Mutations in a minibinder against cyclic pyranopterin monophosphate synthase

The target was cyclic pyranopterin monophosphate synthase from Aphanomyces invadans.

Target sequence: MALPPVLRLRQLGRAAIPRRAKHGLTHVNPENQPNMVDVTEKAITERSAVARSIVRFPAGVLDSLRHDAELMSKKGPVLTTAILAGVMGAKKTSDLIPFCHPLALNDCKVTLHVQDDDSTVHIQCAVKCTGRTGVEMEALTGASIAALCVYDMCKALSHDLIIEETRLLSKTGGKAPFLHRDT

Starting binder sequence: MPKYEAILTVIIDGQIHTNTQTIEADNEQAIRDMFKDLMKKFKGKMPGSDITYELTVRKLTEEEQQ

Predicted complex (target, then binder):
């Protein structure tokens, strides 16, 4: 029932105006022509993605592990081990996610930040490649596996750790870039 | 217990990953043994990858610990 198009007069100006062409014309442009889109999707470009995961600790547990800039468990350094696990997860994504193909990653950076005021560990996984496919799944997998590593290394103290969210923060280099906005 | 700055640089298939941490330990060798064990386990889980690492450990002065 919609009707906007009724305003077909879309063109109106058509008339008296100059001109032009329509100005555009259809001019209307080229930004989205099918052929251009197809070529862009198959282009080799630099592609990047960033994902985040957040791990919440129950009261007191984070403090008992805190050791200056690291969290030390009986299994060893939590943050350092989770960084390695996240890198491994990103590089093994195609072994785990059936529709992901192997990619040679140009860069994979996993960082973890302890937020003492709300007892969370914030994890980011940033991935870059040069190729025809995006790397958002590699970033998501890296963040997820780092979060699971944090859980595994701390679970002797509590099973009430919660991986609260894993989400994509950004991606670039493909047809449809993405940037998550805080609400 | 003394505090140390540990810088772990891991090269995985030509990509460099660096991590810097402050760690309390009885001595420098305890830190080196801990990272050696971690890296042995990590390499064992990625047999198709070329992995090397370098560890730099420096004891912090009392001034640096404040």
């Amino acid at each position: 029932m919609a009707l906007p198009p009724v305003l077909r007069l879309r063109q109106l100006g058509r008339a008296a105006i100059p001109r032009r062409a329509k100005h555009g014309l259809t001019h209307v442009n080229p930004e989205n022509q099918p052929n251009m889109v197809d070529v862009t999707e198959k282009a080799i470009t630099e592609r990047s993605a960033v994902a985040r995961s957040i791990v919440r600790f129950p009261a007191g547990v984070l403090d008992s592990l805190r050791h200056d800039a690291e969290l030390m468990s009986k299994k060893g350094p939590v943050l350092t081990t989770a960084i390695l696990a996240g890198v491994m997860g990103a590089k093994k994504t195609s072994d785990l996610i059936p529709f992901c193909h192997p990619l040679a990653l140009n860069d994979c950076k996993v960082t973890l930040h302890v937020q003492d005021d709300d007892s969370t560990v914030h994890i980011q996984c940033a991935v870059k490649c040069t190729g025809r496919t995006g790397v958002e799944m590699e970033a998501l997998t890296g963040a997820s596996i780092a979060a699971l590593c944090v859980y595994d290394m701390c679970k002797a103290l509590s099973h009430d750790l919660i991986i609260e969210e894993t989400r994509l923060l950004s991606k670039t280099g493909g047809k449809a870039p993405f940037l998550h906005r805080d609400t | 217990m003394p505090k140390y700055e540990a810088i772990l640089t891991v090269i995985i298939d030509g990509q460099i990953h660096t991590n810097t941490q402050t760690i309390e330990a009885d001595n420098e060798q305890a830190i080196r043994d801990m990272f050696k064990d971690l890296m042995k386990k990590f390499k064992g889980k990625m047999p198709g990858s070329d992995i090397t690492y370098e560890l730099t450990v420096r004891k912090l002065t009392e001034e640096e610990q404040q």

Every structure and binding outcome here was computed rather than measured.

The p.Asn19Lys variant was predicted to bind the target far better than the starting design. On the binder's second strand, Asn19 had hydrogen-bonded to target Thr80 and rested against Ile83. Lysine kept the Ile83 contact and bonded instead to the backbone of target Ala69, while binder Val10 picked up target Leu84. Its longer, partly aliphatic side chain may have bridged the target's helix and loop more comfortably. This variant became the parent.

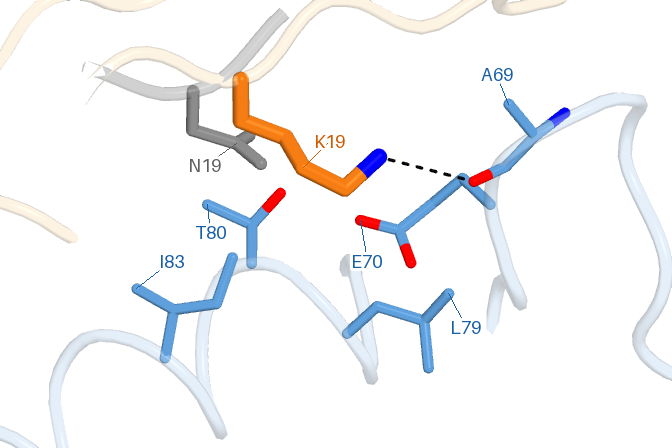
The p.Asn19Lys site, with the old side chain gray, the new one orange, and target residues including Ala69, Thr80 and Ile83 blue. Throughout, dashed lines are the polar contacts of just the one model drawn; the description keeps to bonds found in a majority of the models.

The mutation p.Leu38Met was flagged as probably binding much more loosely than the parent. From the binder's first helix, Leu38 had touched both Thr81 and Leu84 on the target helix, whereas methionine reached only Thr81. Branched leucine seemingly filled this spot better than a flexible, unbranched chain, and it stayed.

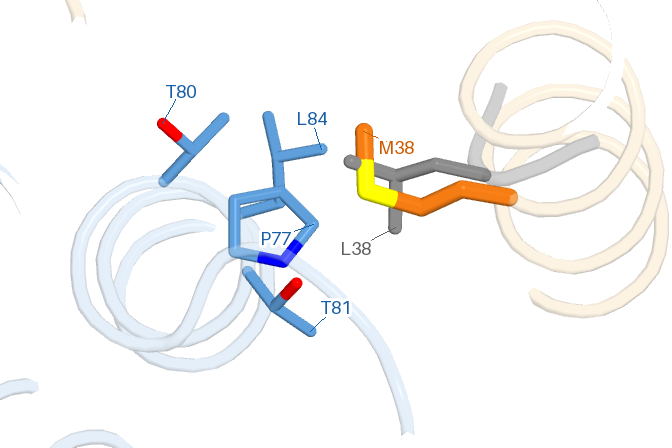
The p.Leu38Met site with target Pro77, Thr80, Thr81 and Leu84.

In predicted binding, p.Phe42Trp made the binder far inferior to the parent. Phe42, one helical turn further on, had lain against target Leu84 and Met88. The variant could not be placed reliably on the target, so crowding by the larger indole was only a possible explanation.

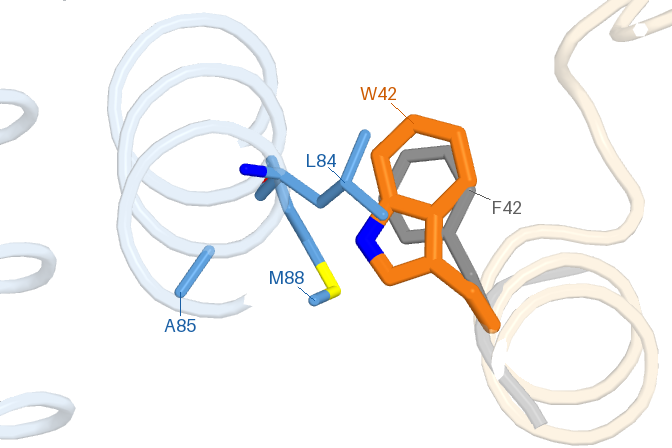
The p.Phe42Trp variant laid onto the parent's pose, with target Leu84, Ala85 and Met88.

Put simply, p.Met39Ala was expected to make the binder stick much less tightly. Met39, in the same helix, had only grazed target Leu84, yet alanine left no dependable binding arrangement. That marginal contact did not explain the loss; perhaps methionine supported the binder's own core.

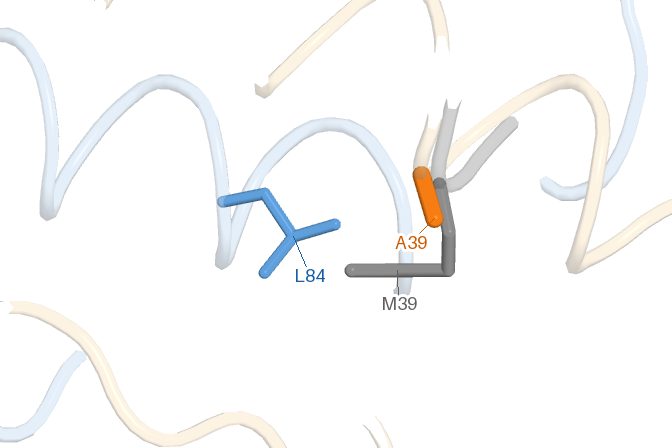
The p.Met39Ala site beside target Leu84.

Applied to the parent, p.Phe42Tyr strongly disfavored modelled binding. As with tryptophan, no trustworthy complex emerged. Both replacements added bulk and a polar group to the ring facing target Leu84 and Met88, which suggested a closely fitted, nonpolar site. The parent kept phenylalanine.

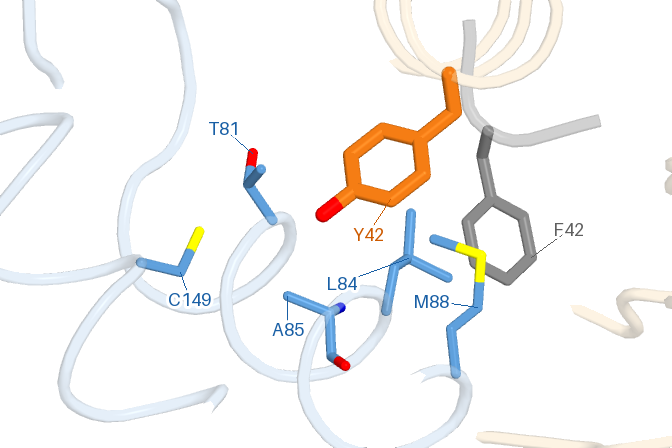
The p.Phe42Tyr site with target residues including Leu84, Ala85 and Met88.

The p.Thr22Val variant bound the target better, according to the prediction. On the binder's second strand, Thr22 had both touched and hydrogen-bonded to target Asp68. Valine preserved the contact without the bond. Its similar shape and strong preference for strand geometry may have steadied this stretch, making the hydroxyl dispensable. The mutation joined p.Asn19Lys in the parent.

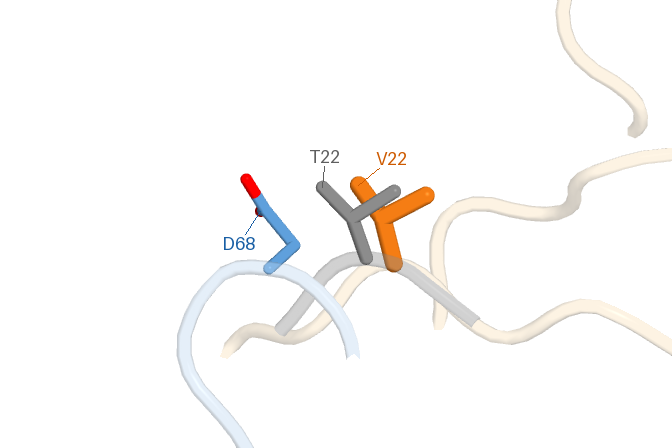
The p.Thr22Val site beside target Asp68.

With p.Phe35Tyr, binding was flagged as probably far looser than the parent's. Phe35 in the binder helix had leaned on target Pro77, but tyrosine only brushed Pro77 and Thr80. Binder His17 gained a hydrogen bond to the target's Cys108 backbone, while binder Lys19 lost its bond to Ala69. The added hydroxyl was plausibly hard to accommodate between the chains.

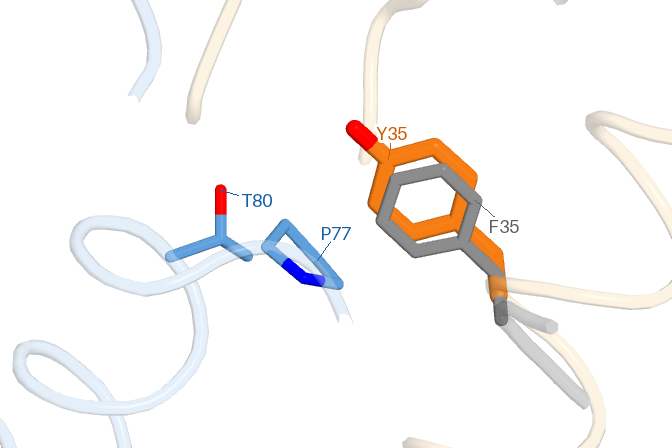
The p.Phe35Tyr site with target Pro77 and Thr80.

Together, p.Phe42Leu, p.Lys45Val and p.Met46Arg left the binder greatly inferior to the parent in computed binding. In the binder's helix and following loop, Phe42, Lys45 and Met46 had all contacted target Met88, with further contacts to target Leu84, Lys91 and Lys92 among them. The variant had no credible placement. Shortening two side chains and charging the third may have spoiled the cover over Met88, though no single mutation could be blamed.

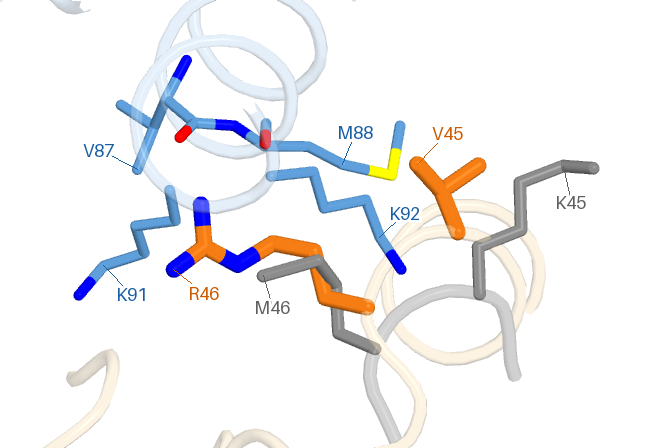
The p.Met46Arg and p.Lys45Val mutations laid onto the parent's pose, with target Val87, Met88, Lys91 and Lys92.

In plain terms, p.Gln15Arg, p.Glu24Asp and p.Phe42Leu were predicted to make the binder hold on far less tightly. On the binder's second strand, Gln15 had hydrogen-bonded to the backbone of target Leu105, Asn106 and Cys108, and Glu24 had touched target His67. The new complex was too uncertain to interpret. Arginine cannot both donate and accept hydrogen bonds as glutamine does, but losing the Phe42 ring or shortening residue 24 could also have mattered.

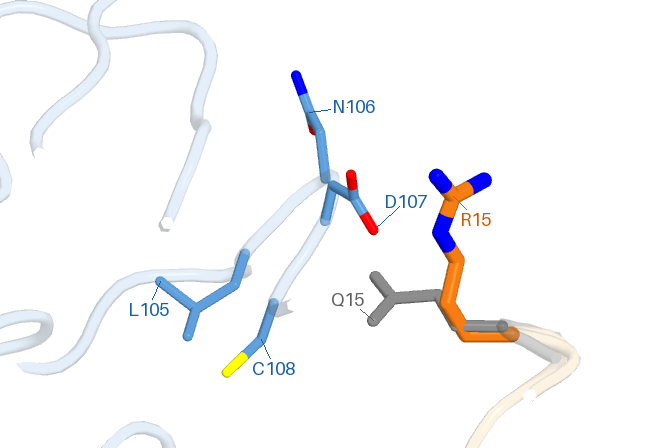
The p.Gln15Arg mutation laid onto the parent's pose, with target Leu105, Asn106, Asp107 and Cys108.

Introduced into the parent, p.Glu24Ala, p.Ala25Met and p.Met34Ser strongly favored predicted binding. Where binder Glu24 had merely touched target His67, alanine added hydrogen bonds, including one between the two backbones. In the adjoining binder loop, Met25 reached target Met72, whereas Ala25 had lacked a stable partner. In the binder helix, Ser34 only skimmed target Met72 and Pro77, against which Met34 had packed.

Binder Lys3 also gained a salt bridge to target Asp68, and binder His17 a bond to the target's Cys108 backbone, although a few packing contacts elsewhere disappeared. Removing a negative charge near Asp68 and relocating a methionine may have let the strand settle against the target loop, but the contributions were not separated. All three mutations were carried forward.

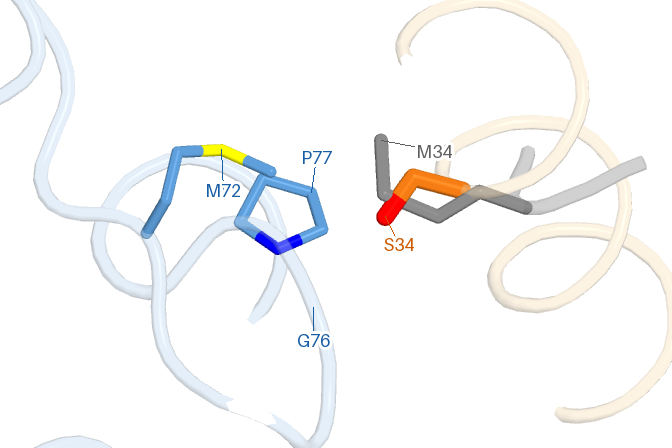
The p.Met34Ser site with target Met72, Gly76 and Pro77.

The variant carrying p.Lys3Met, p.His17Tyr and p.Leu38Gly was computed to bind far worse than this parent, and its position on the target was unresolved. Binder Lys3 had paired with target Asp68, His17 had engaged target Val87 and Cys108, and Leu38 had covered target Thr80, Thr81 and Leu84. The missing charge, the larger ring, or a helix-destabilizing glycine with nothing to pack could each have contributed.

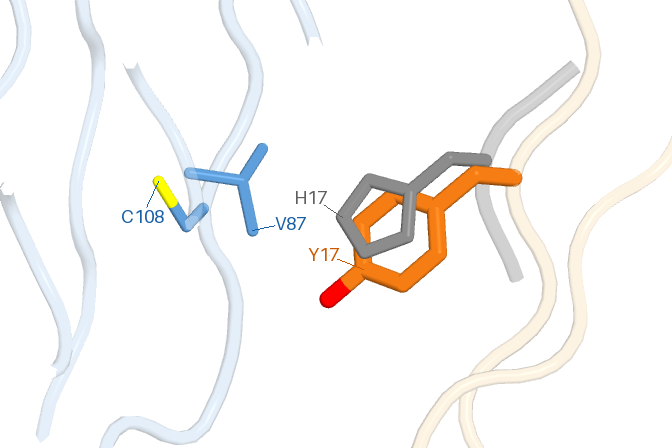
The p.His17Tyr mutation laid onto the parent's pose, with target Val87 and Cys108.

The combination of p.Ala24Pro, p.Met25Ala and p.Lys36Glu was flagged as much looser than the parent in modelled binding. Binder Pro24 still touched target His67 but lost the hydrogen bonds, consistent with proline's missing amide hydrogen. Ala25 gave up target Met72, while binder helix position 36 had no lasting target contact before or after. Despite some new polar contacts, binder Lys3 lost its salt bridge and Val22 its backbone bond to target Ala69, suggesting that the pairing of strand and loop had been disturbed.

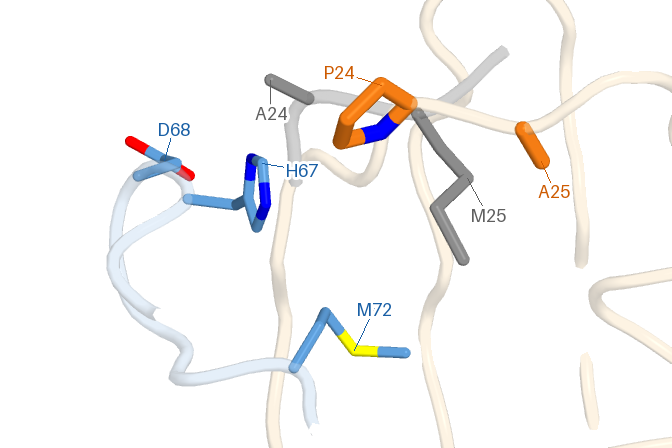
The p.Ala24Pro and p.Met25Ala sites with target His67, Asp68 and Met72.

As for expected binding, p.Asp13Ser made the binder inferior to the parent. Asp13, in the loop between the binder's first two strands, had formed a salt bridge with target Lys91, and neutral serine found no steady partner. The binder shifted, and the contacts it lost included that of its Met46 with the same lysine. The charge pair probably helped to position this end of the interface.

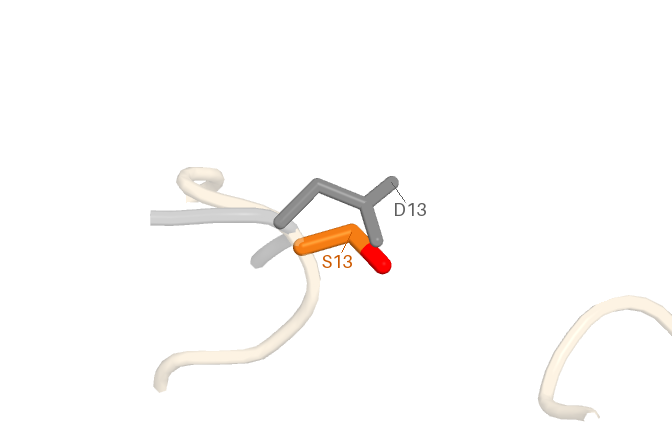
The p.Asp13Ser site, with the parent laid onto the new pose and no target residue near enough to draw.

Simply stated, p.Val22Ser was predicted to make the binder stick far less tightly. Binder Val22 had rested on target Asp68 and paired its backbone with Ala69. Serine instead hydrogen-bonded to target Glu70 and Thr80, while further along the strand binder Gln15 lost its bonds to the target backbone and His17 left target Val87. With valine ahead of both threonine and serine, this position appeared to value a nonpolar, beta-branched shape over extra hydrogen bonds.

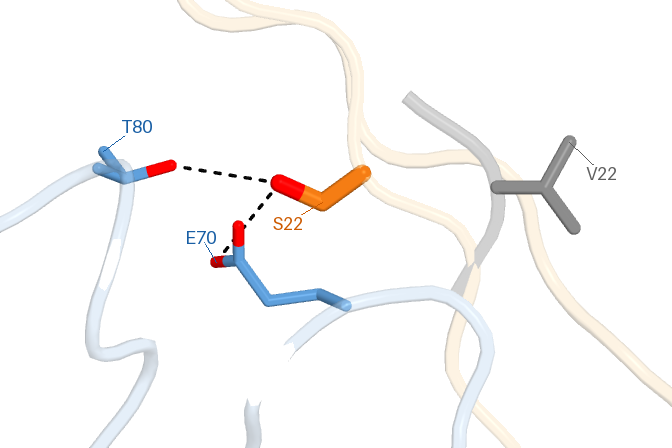
The p.Val22Ser site, with the parent laid onto the new pose beside target Glu70 and Thr80.

Applied together to the parent, p.Ser34Ile, p.Phe35Gln and p.Met46Asp heavily disfavored computed binding. The binder sat differently on the target. Its Ile34 made no persistent contact where serine had made glancing ones, Gln35 kept target Thr80 but lost Pro77, and Asp46 abandoned target Met88 and Lys91. Making two hydrophobic contact residues polar was a likely cause, although the rearrangement obscured the individual effects.

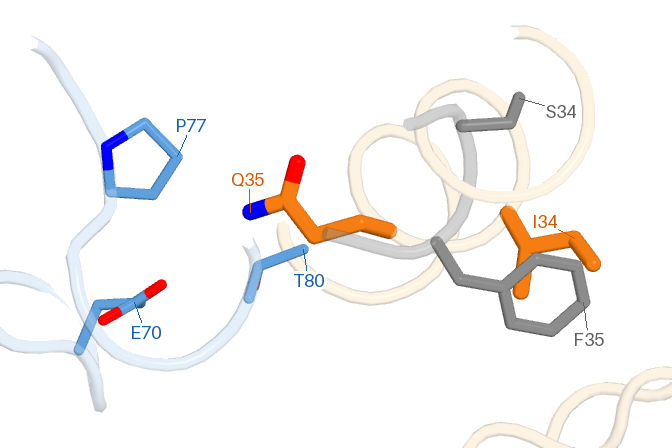
The p.Phe35Gln and p.Ser34Ile sites, with the parent laid onto the new pose beside target Glu70, Pro77 and Thr80.

The variant with p.Gln15Val, p.Val22Phe and p.Phe42Leu was modelled as binding much worse than the parent. Binder Val15 could not reproduce glutamine's hydrogen bonds to the backbone of target Leu105 and Asn106. Phe22 kept its backbone bond to target Ala69 but no longer lay against Asp68, and Leu42 reached target Leu84 without Met88. Each site lost something, so the penalty may have been shared.

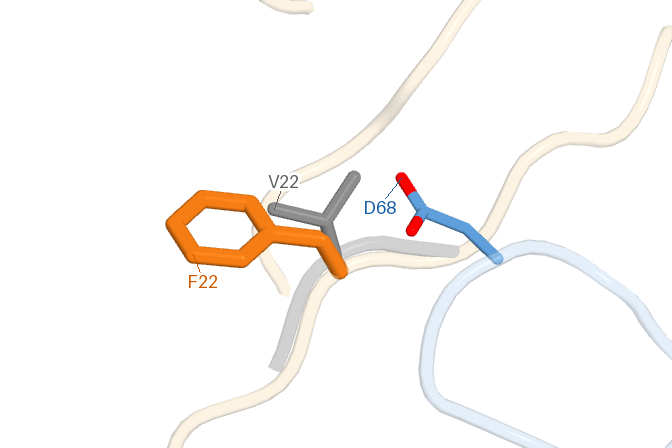
The p.Val22Phe site beside target Asp68.

The best design overall carried p.Asn19Lys, p.Thr22Val, p.Glu24Ala, p.Ala25Met and p.Met34Ser. It was predicted to bind far better than the starting design, with a confidently modelled interface.

Final binder sequence: MPKYEAILTVIIDGQIHTKTQVIAMDNEQAIRDSFKDLMKKFKGKMPGSDITYELTVRKLTEEEQQ

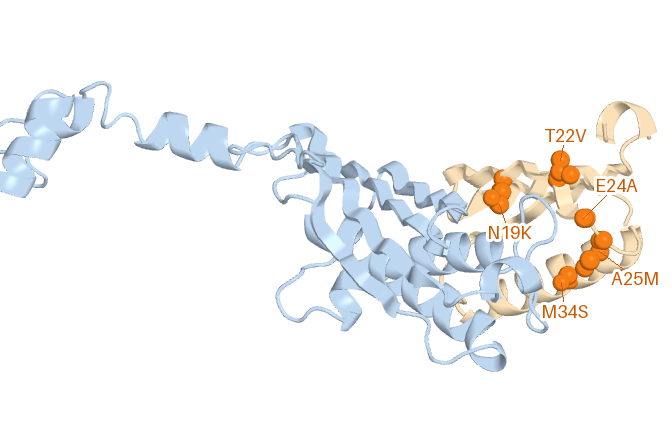
The whole final complex, with the target pale blue, the binder pale orange, and side chains that differ from the start as orange spheres.

The predictions favored a binder that covered the target surface from Pro77 to Met88 with closely fitting hydrophobic side chains: phenylalanine at binder positions 35 and 42, leucine at 38, and methionine at 39 and, less certainly, 46. Along the binder's second strand they favored lysine at 19 against target Thr80 and Ile83, and valine at 22 with its backbone paired to target Ala69. Binder Ala24, Met25 and Ser34 were favored as a set beside target His67 and Met72.

Polar contacts flanked this core. Binder Asp13 supplied a negative charge for target Lys91 and Lys3 a positive one for target Asp68, while Gln15 and His17 offered hydrogen bonds to the target backbone at Leu105, Asn106 and Cys108; of these four, only Asp13 was tested alone. The predictions argued against adding hydroxyls to either of those phenylalanines, enlarging residue 42, swapping the leucine at 38 for methionine, truncating residue 39 or placing serine at 22. On the weaker evidence of combined mutations, they also argued against leucine at 42 and proline at 24.